# Mutating a helical minibinder against a probable microsomal glutathione S-transferase

The target is a probable microsomal glutathione S-transferase from Dictyosteliaceae, or possibly one domain of it. The site is a largely hydrophobic helical surface with some polar residues and neighboring loops.

Target sequence: MPFDTKSIFPDFIVFPSAISTIAIGLWSVQAYKLGEARKRYNVKAPHVQGDPEFERIAHEYQNTSEALGAIIPATFMFSYYISPKCSLLLGGTWLVSKMLNCCSYCCKKEKENDCAKNVHTCLSHISFFALLGGSAFGIGSSLYNRYKL

Starting binder, 77 residues in two helices joined by a loop: HKKKEKEKEELEKHLKKMIKRFIFYLIIDIIQDILLILDGDAPKELVIIVITSHIAFGSYKASKISDVIKEIKKLEQ

Structure prediction before any mutation:
Amino acid sequence: MPFDTKSIFPDFIVFPSAISTIAIGLWSVQAYKLGEARKRYNVKAPHVQGDPEFERIAHEYQNTSEALGAIIPATFMFSYYISPKCSLLLGGTWLVSKMLNCCSYCCKKEKENDCAKNVHTCLSHISFFALLGGSAFGIGSSLYNRYKL
Amino acid sequence: HKKKEKEKEELEKHLKKMIKRFIFYLIIDIIQDILLILDGDAPKELVIIVITSHIAFGSYKASKISDVIKEIKKLEQ
């Protein structure tokens, strides 16, 4: 693959790298919040059951940690095979959805948290599977074109 | 005694969910790796990033599953 510039970072890497950095930052914040929640609710690791609020914090952390291993590679693959700009949009949507779910944990005044939480959860799923599906489609198209006679 | 059994049951439910999700993402990881390897034109940078990410996060998840199994075994004693 050609480098378009003198940069040691190919064009398809820059946007997914930004998404990955922010995603790891979010994961770190969630890990900190879980640690604080374990102290507050007196729940020892690796237990995740207890007060509903503690369970929500633990669920968000676990969900993020499980998804990162797929979202990070999928974002890079999507960027290379489809579009760097679209990978930024989809990855950003996933990140914003996760941040808003994390933020609703801190904001108790919003009476519409359950409704807004469902929308944010739906957006995170849609963006996640769009990245996976798009990357799979891009690789599949590349393979088809490569082996077509 | 009864508290200990309740904690064990909770951890077993948690472990079941962890393994289910681990297998789900493992299948996705394997499919991605196979497709990248079959595409001989994939940039080295992309392949390294993808494989490294799969190994790093897979190892982390496996470590967390191991922690839960270890705690369950402690509660069985």

All structures and binding effects here were computed, and none has been tested experimentally. Each round mutated the template, meaning the best design so far, and was compared with it. Mutations always refer to the binder and were carried forward only where stated.

## The outer contacts and connecting loop

Round 1 was p.Glu10Arg. If this mutation were made, binding would be expected to stay about the same. Both side chains rested against the target's uncharged Gln49, which suggests that this first-helix contact cared little about charge.

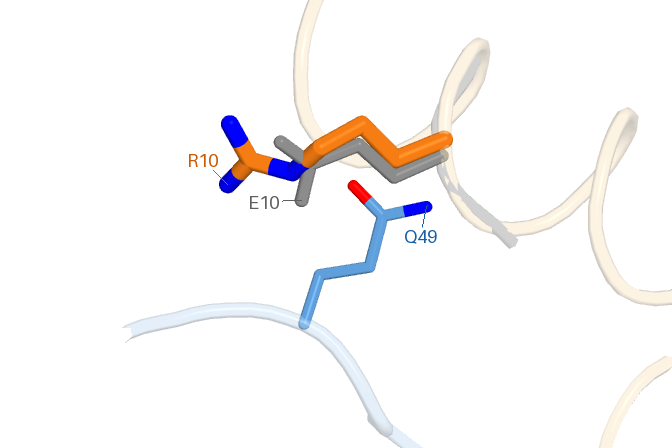
p.Glu10Arg beside target Gln49, with the old side chain gray, the new one orange and target residues blue, as in all close-ups. Throughout, dashed lines are the polar contacts of just the one model drawn; a bond that most other predictions lack is treated as absent in the text.

According to the prediction, round 2's p.Glu71Ala variant bound much like the template. Alanine kept glutamate's contact with target Pro46, so the carboxylate on the second helix apparently added little.

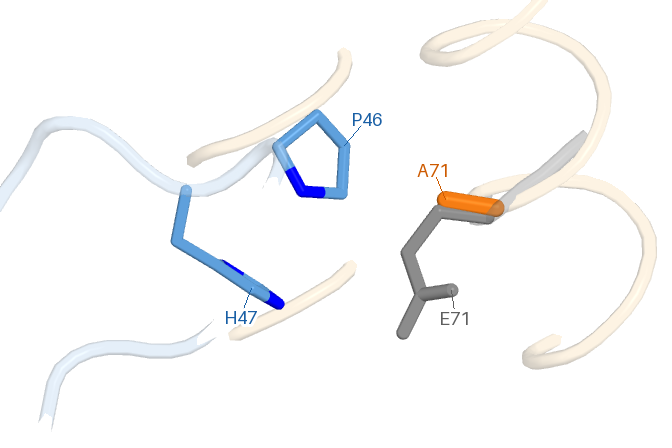
p.Glu71Ala with target Pro46 and His47.

In round 3, the predicted effect of p.Arg21His/p.Asp39Asn/p.Leu75Phe was that binding got neither stronger nor weaker. His21 replaced arginine's salt bridge to target Glu66 with a hydrogen bond. In the binder's loop, Asn39 preserved aspartate's hydrogen bonds to target Tyr81 and Ser142, while position 75 made no lasting contact either way. Neutral polar groups seemed able to stand in for the charged ones.

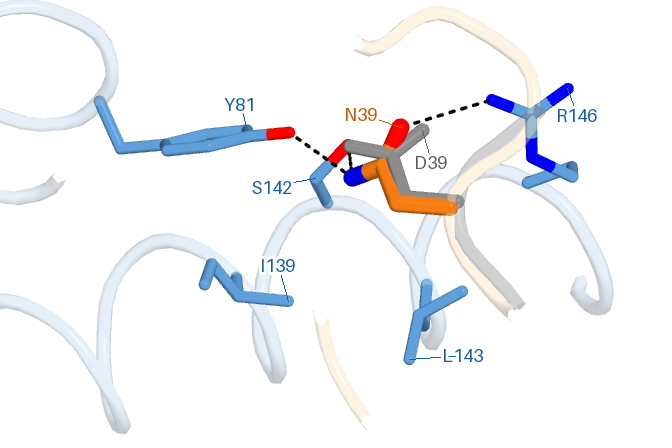
p.Asp39Asn with target Tyr81, Ile139, Ser142, Leu143 and Arg146.

## The second helix and the edges of the site

Round 4 combined p.Asp39Ser/p.Leu46Arg/p.Phe57Tyr. With these mutations, binding would be expected to suffer severely. The complex could not be modeled reliably, so there were no new contacts to read. Leu46 had sat among target Phe12, Phe76, Met77 and Tyr80, and Phe57 against target Trp27, Leu68, Gly69 and Ile72. Adding a charge or hydroxyl to such greasy patches could be costly, as could shortening Asp39, but no single cause was isolated.

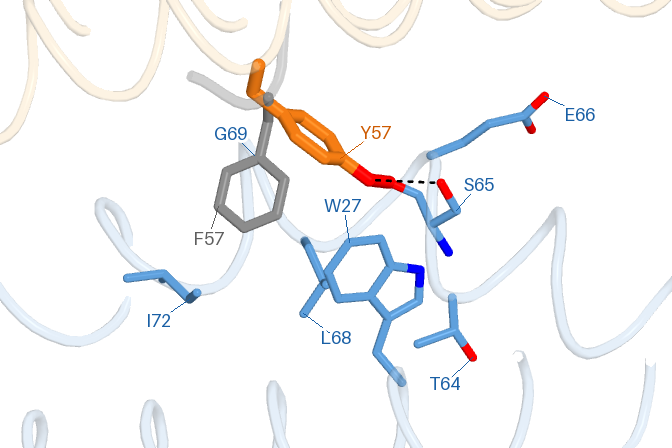
p.Phe57Tyr with target Trp27, Thr64, Ser65, Glu66, Leu68, Gly69 and Ile72.

Round 5's p.Phe57Met variant was predicted to bind about as well as the template. Methionine lost target Ile72 but still covered Trp27, Leu68 and Gly69, and binder Asp39 gained a salt bridge to target Arg146. A flexible hydrophobic side chain apparently served as well as the ring.

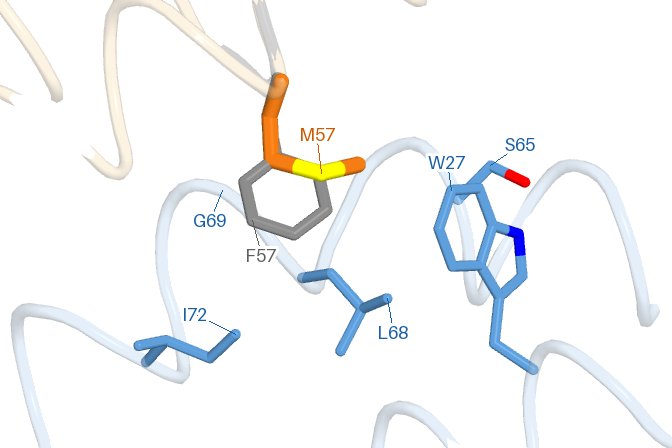
p.Phe57Met with target Trp27, Ser65, Leu68, Gly69 and Ile72.

The effect of p.Leu11Phe/p.Leu38His/p.Glu71Tyr, in round 6, was predicted to be weaker binding. Phe11 kept leucine's contacts with target Pro46 and His47, and Tyr71 added a hydrogen bond to that histidine. However, His38 only grazed target Leu143, where leucine had packed, and binder Glu10 and Val68 lost their contacts. The cause may have been crowding at the target loop or the lost hydrophobic contact.

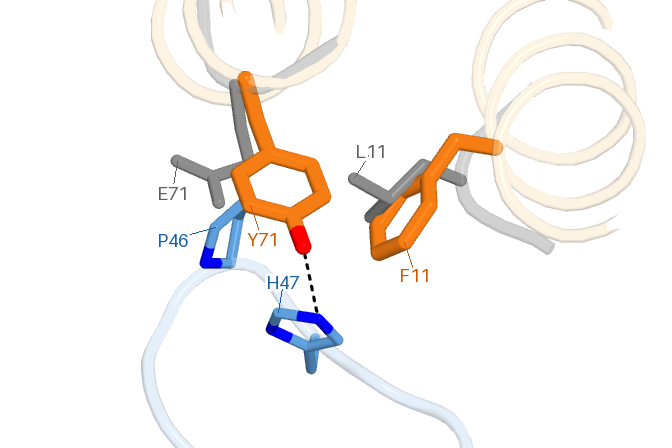
p.Glu71Tyr and p.Leu11Phe with target Pro46 and His47.

Round 7 tried p.Asp41Glu, which would be expected to leave binding untouched. Either acid in this loop position only brushed target Tyr80 and Arg146. Binder Asp39 again formed a salt bridge with Arg146, without evident benefit.

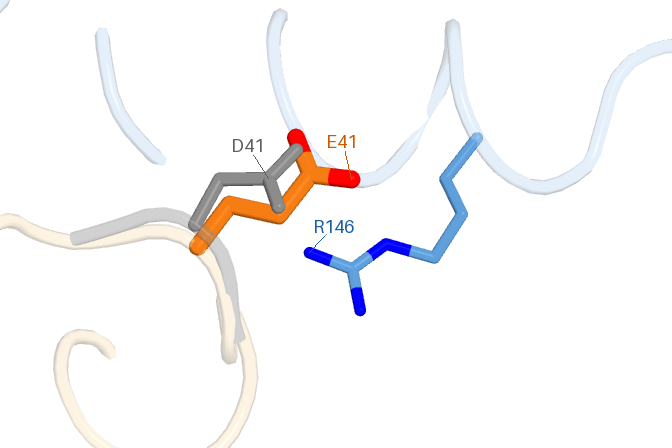
p.Asp41Glu beside target Arg146.

According to the prediction, round 8's p.His14Asp variant bound no differently from the template. Aspartate retained histidine's contact with target Val48 and added a hydrogen bond to Gln49. Such bonds can gain little if water would satisfy the same groups.

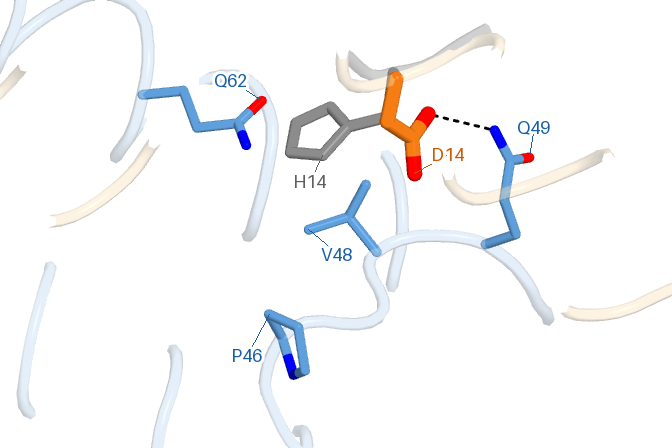
p.His14Asp with target Pro46, Val48, Gln49 and Gln62.

For round 9's p.Leu11Gln/p.Phe24Ile/p.Leu46Phe, the computed effect was weaker binding. Gln11 no longer reached target Pro46, and Ile24 gave up phenylalanine's contact with target Phe129. Phe46 kept leucine's partners, but binder Tyr25, Leu38 and Val50 each lost packing. Thinner hydrophobic contact overall was a plausible explanation, though no one mutation could be blamed.

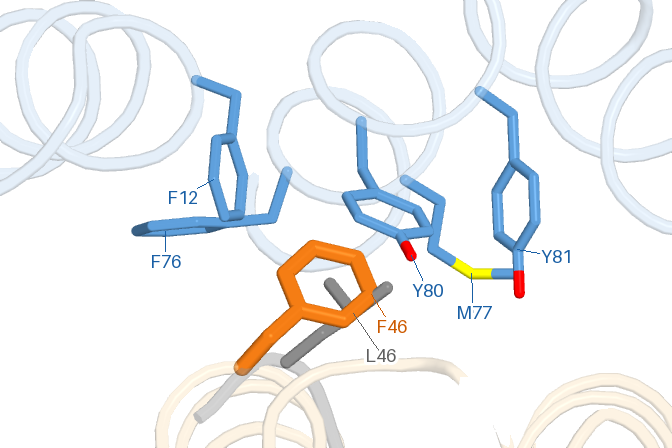
p.Leu46Phe with target Phe12, Phe76, Met77, Tyr80 and Tyr81.

Round 10 was p.Leu46Val. With this mutation, predicted binding would be about the same. Valine touched only target Phe12, dropping Phe76, Met77 and Tyr80. The contacts did not explain why that cost so little.

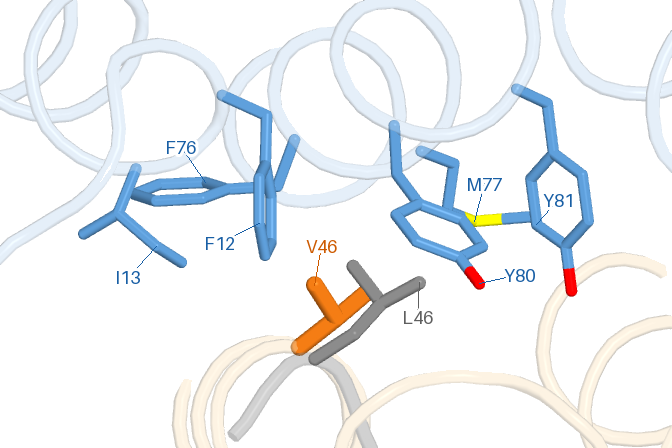
p.Leu46Val with target Phe12, Ile13, Phe76, Met77, Tyr80 and Tyr81.

Round 11's p.Tyr60Leu variant was predicted to bind on a par with the template. Leucine stayed against target Trp27 but could not make tyrosine's hydrogen bond to target Tyr61. Binder Lys64 bonded to that residue instead, perhaps compensating.

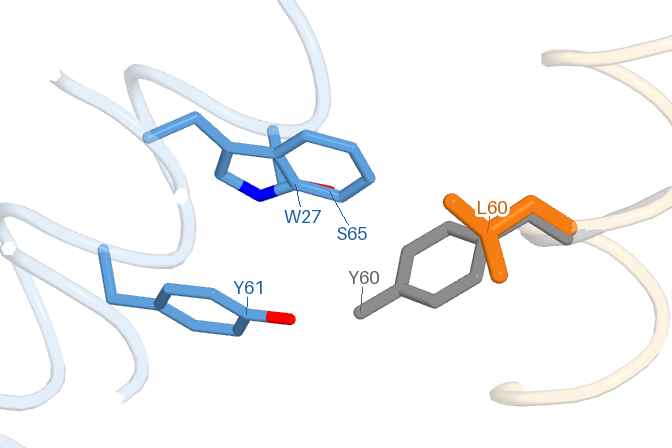
p.Tyr60Leu with target Trp27, Tyr61 and Ser65.

## Along the first helix

In round 12, the predicted effect of p.Gln32Phe was stronger binding. Glutamine had touched only target Met77, whereas phenylalanine also reached Leu132, Ser135, Ala136 and Ile139. Replacing a polar amide with a hydrophobic group probably suited this mostly nonpolar patch, even though binder Leu38 lost target Leu143. This variant became the template.

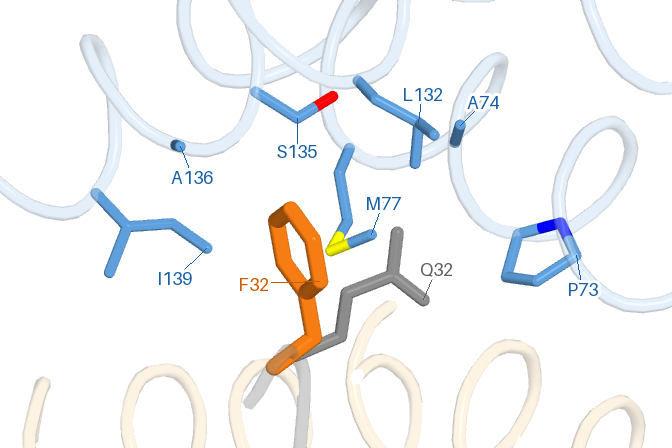
p.Gln32Phe with target Pro73, Ala74, Met77, Leu132, Ser135, Ala136 and Ile139.

Round 13 introduced p.Glu10Gln, which would be expected to leave binding unchanged. Glutamine lay against target Gln49 as glutamate had, again suggesting indifference to charge.

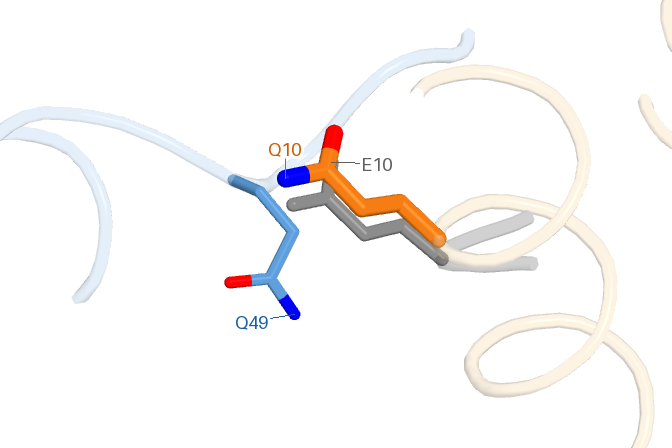
p.Glu10Gln beside target Gln49.

According to the prediction, round 14's p.Leu11Met/p.Arg21Pro/p.Phe32Val variant bound about as well as the template. Met11 kept target Pro46 and His47, Pro21 touched target Glu66 without a salt bridge, and Val32 retained only target Met77. Elsewhere, some contacts vanished and others appeared, including binder Leu35 with target Leu143. Those gains may have compensated, or being nonpolar at position 32 may have mattered more than the ring's reach.

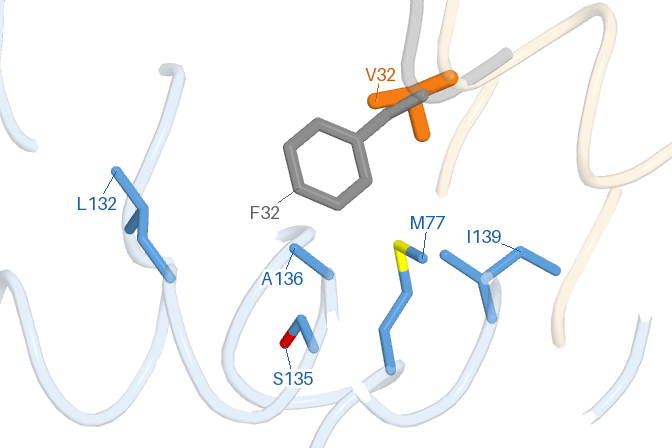
p.Phe32Val with target Met77, Leu132, Ser135, Ala136 and Ile139.

## Both helices across the site

The expected effect of round 15's p.Val50Pro was weaker binding. Valine had packed against target Pro73 and Met77, and proline kept only Pro73. Proline also lacks a backbone amide hydrogen and may have distorted the second helix at this spot, although round 14 had accommodated one in the first.

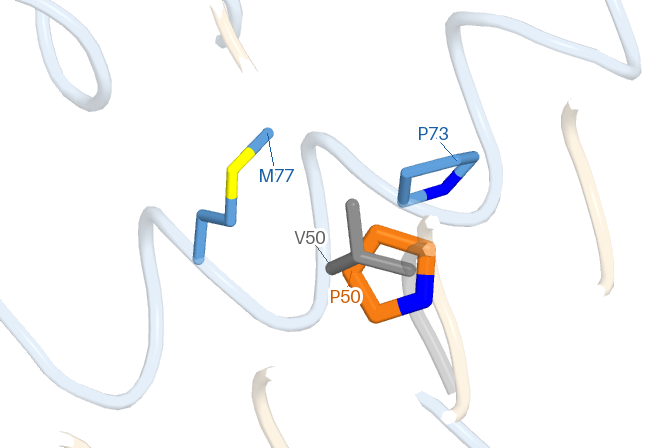
p.Val50Pro with target Pro73 and Met77.

Round 16 combined p.Lys17Gly/p.Leu35Ala/p.Lys61His. With these mutations, binding would be expected to improve. Lys61 had hydrogen bonded to the backbone of target Glu66, whereas His61 bonded to the backbone of Ser65 and packed against both. Ala35 only skimmed target Ile139, where leucine had packed, and position 17 had no lasting contact before or after. The histidine may have fitted more snugly, or alanine may have made room near binder Phe32, but the contributions were not separated. All three mutations entered the template.

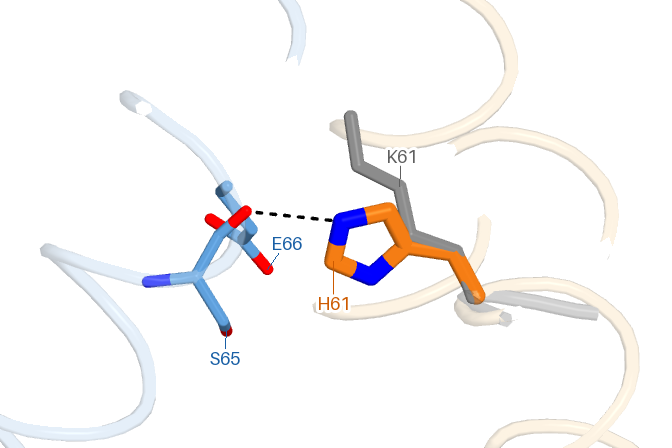
p.Lys61His with target Ser65 and Glu66.

Round 17's p.Tyr60His variant was predicted to bind no differently from the template. Histidine stayed against target Trp27 and moved the hydrogen bond from target Tyr61 to Ser65. As with leucine, covering Trp27 seemed sufficient.

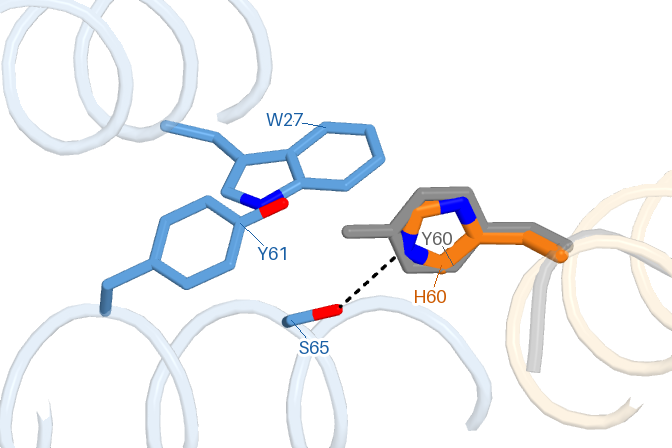
p.Tyr60His with target Trp27, Tyr61 and Ser65.

In round 18, the effect of p.Glu10Tyr/p.Val50Met/p.His54Arg was computed to be weaker binding. Tyr10 and Met50 kept their predecessors' partners, but Arg54 made only glancing contact with target Gly69 and Pro73, where histidine had rested on Pro73. Binder Leu11, Tyr25 and Phe32 also lost target Pro46, Phe128 and Leu132, respectively. The longer side chains may have pushed the surfaces apart, though none was tried alone.

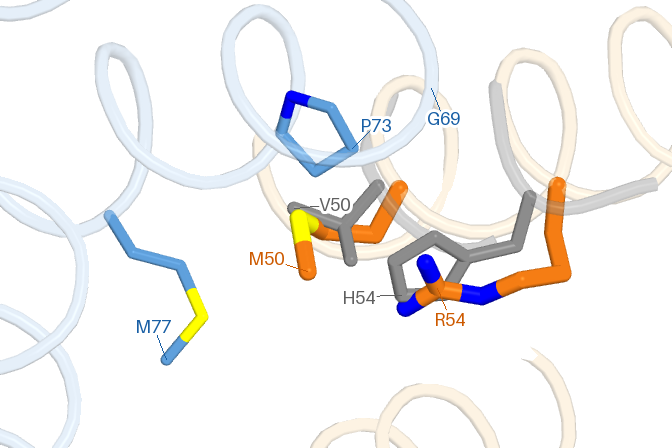
p.Val50Met and p.His54Arg with target Gly69, Pro73 and Met77.

## What this target wants from a binder

The best design was the round 16 template, carrying p.Lys17Gly/p.Gln32Phe/p.Leu35Ala/p.Lys61His. It was predicted to bind far better than the starting binder, with a confidently modeled interface.

Final sequence: HKKKEKEKEELEKHLKGMIKRFIFYLIIDIIFDIALILDGDAPKELVIIVITSHIAFGSYHASKISDVIKEIKKLEQ

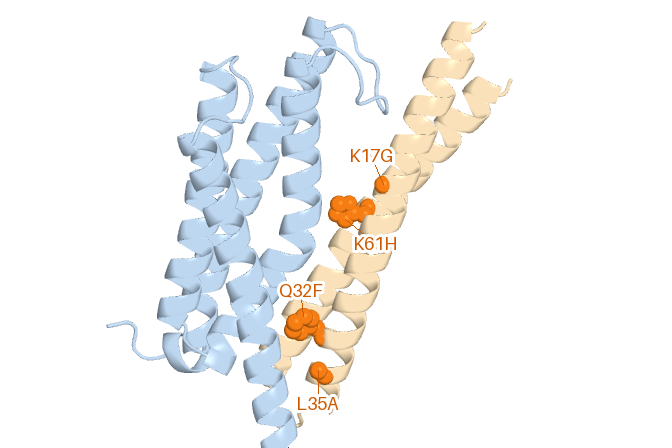
The whole final complex, with the target pale blue, the binder pale orange and side chains that differ from the start as orange spheres.

The predictions favored hydrophobic coverage of the target's helices. The clearest case was binder Phe32 against target Met77, Leu132 and Ile139, the only mutation to improve predicted binding alone. On the binder's second helix, they supported leucine or valine at 46 near target Phe12, valine at 50 and histidine at 54 over target Pro73, and phenylalanine or methionine at 57 against target Trp27 and Leu68.

Around that core, the favored design kept hydrogen bonds from binder position 39 to target Tyr81 and Ser142, with asparagine also tolerated. It placed His61 against target Ser65 and Glu66, a choice supported only together with Gly17 and Ala35. Binder positions 10, 14, 41, 60 and 71 accepted single substitutions with little predicted change, and extra polar contacts there brought no clear gain.

The predictions argued most directly against proline at binder position 50. More tentatively, because the mutations came in groups, they disfavored charge or extra bulk at 46, a hydroxyl on the ring at 57, long side chains at 50 and 54, and paired aromatics at 11 and 71 against the target's Pro46 loop.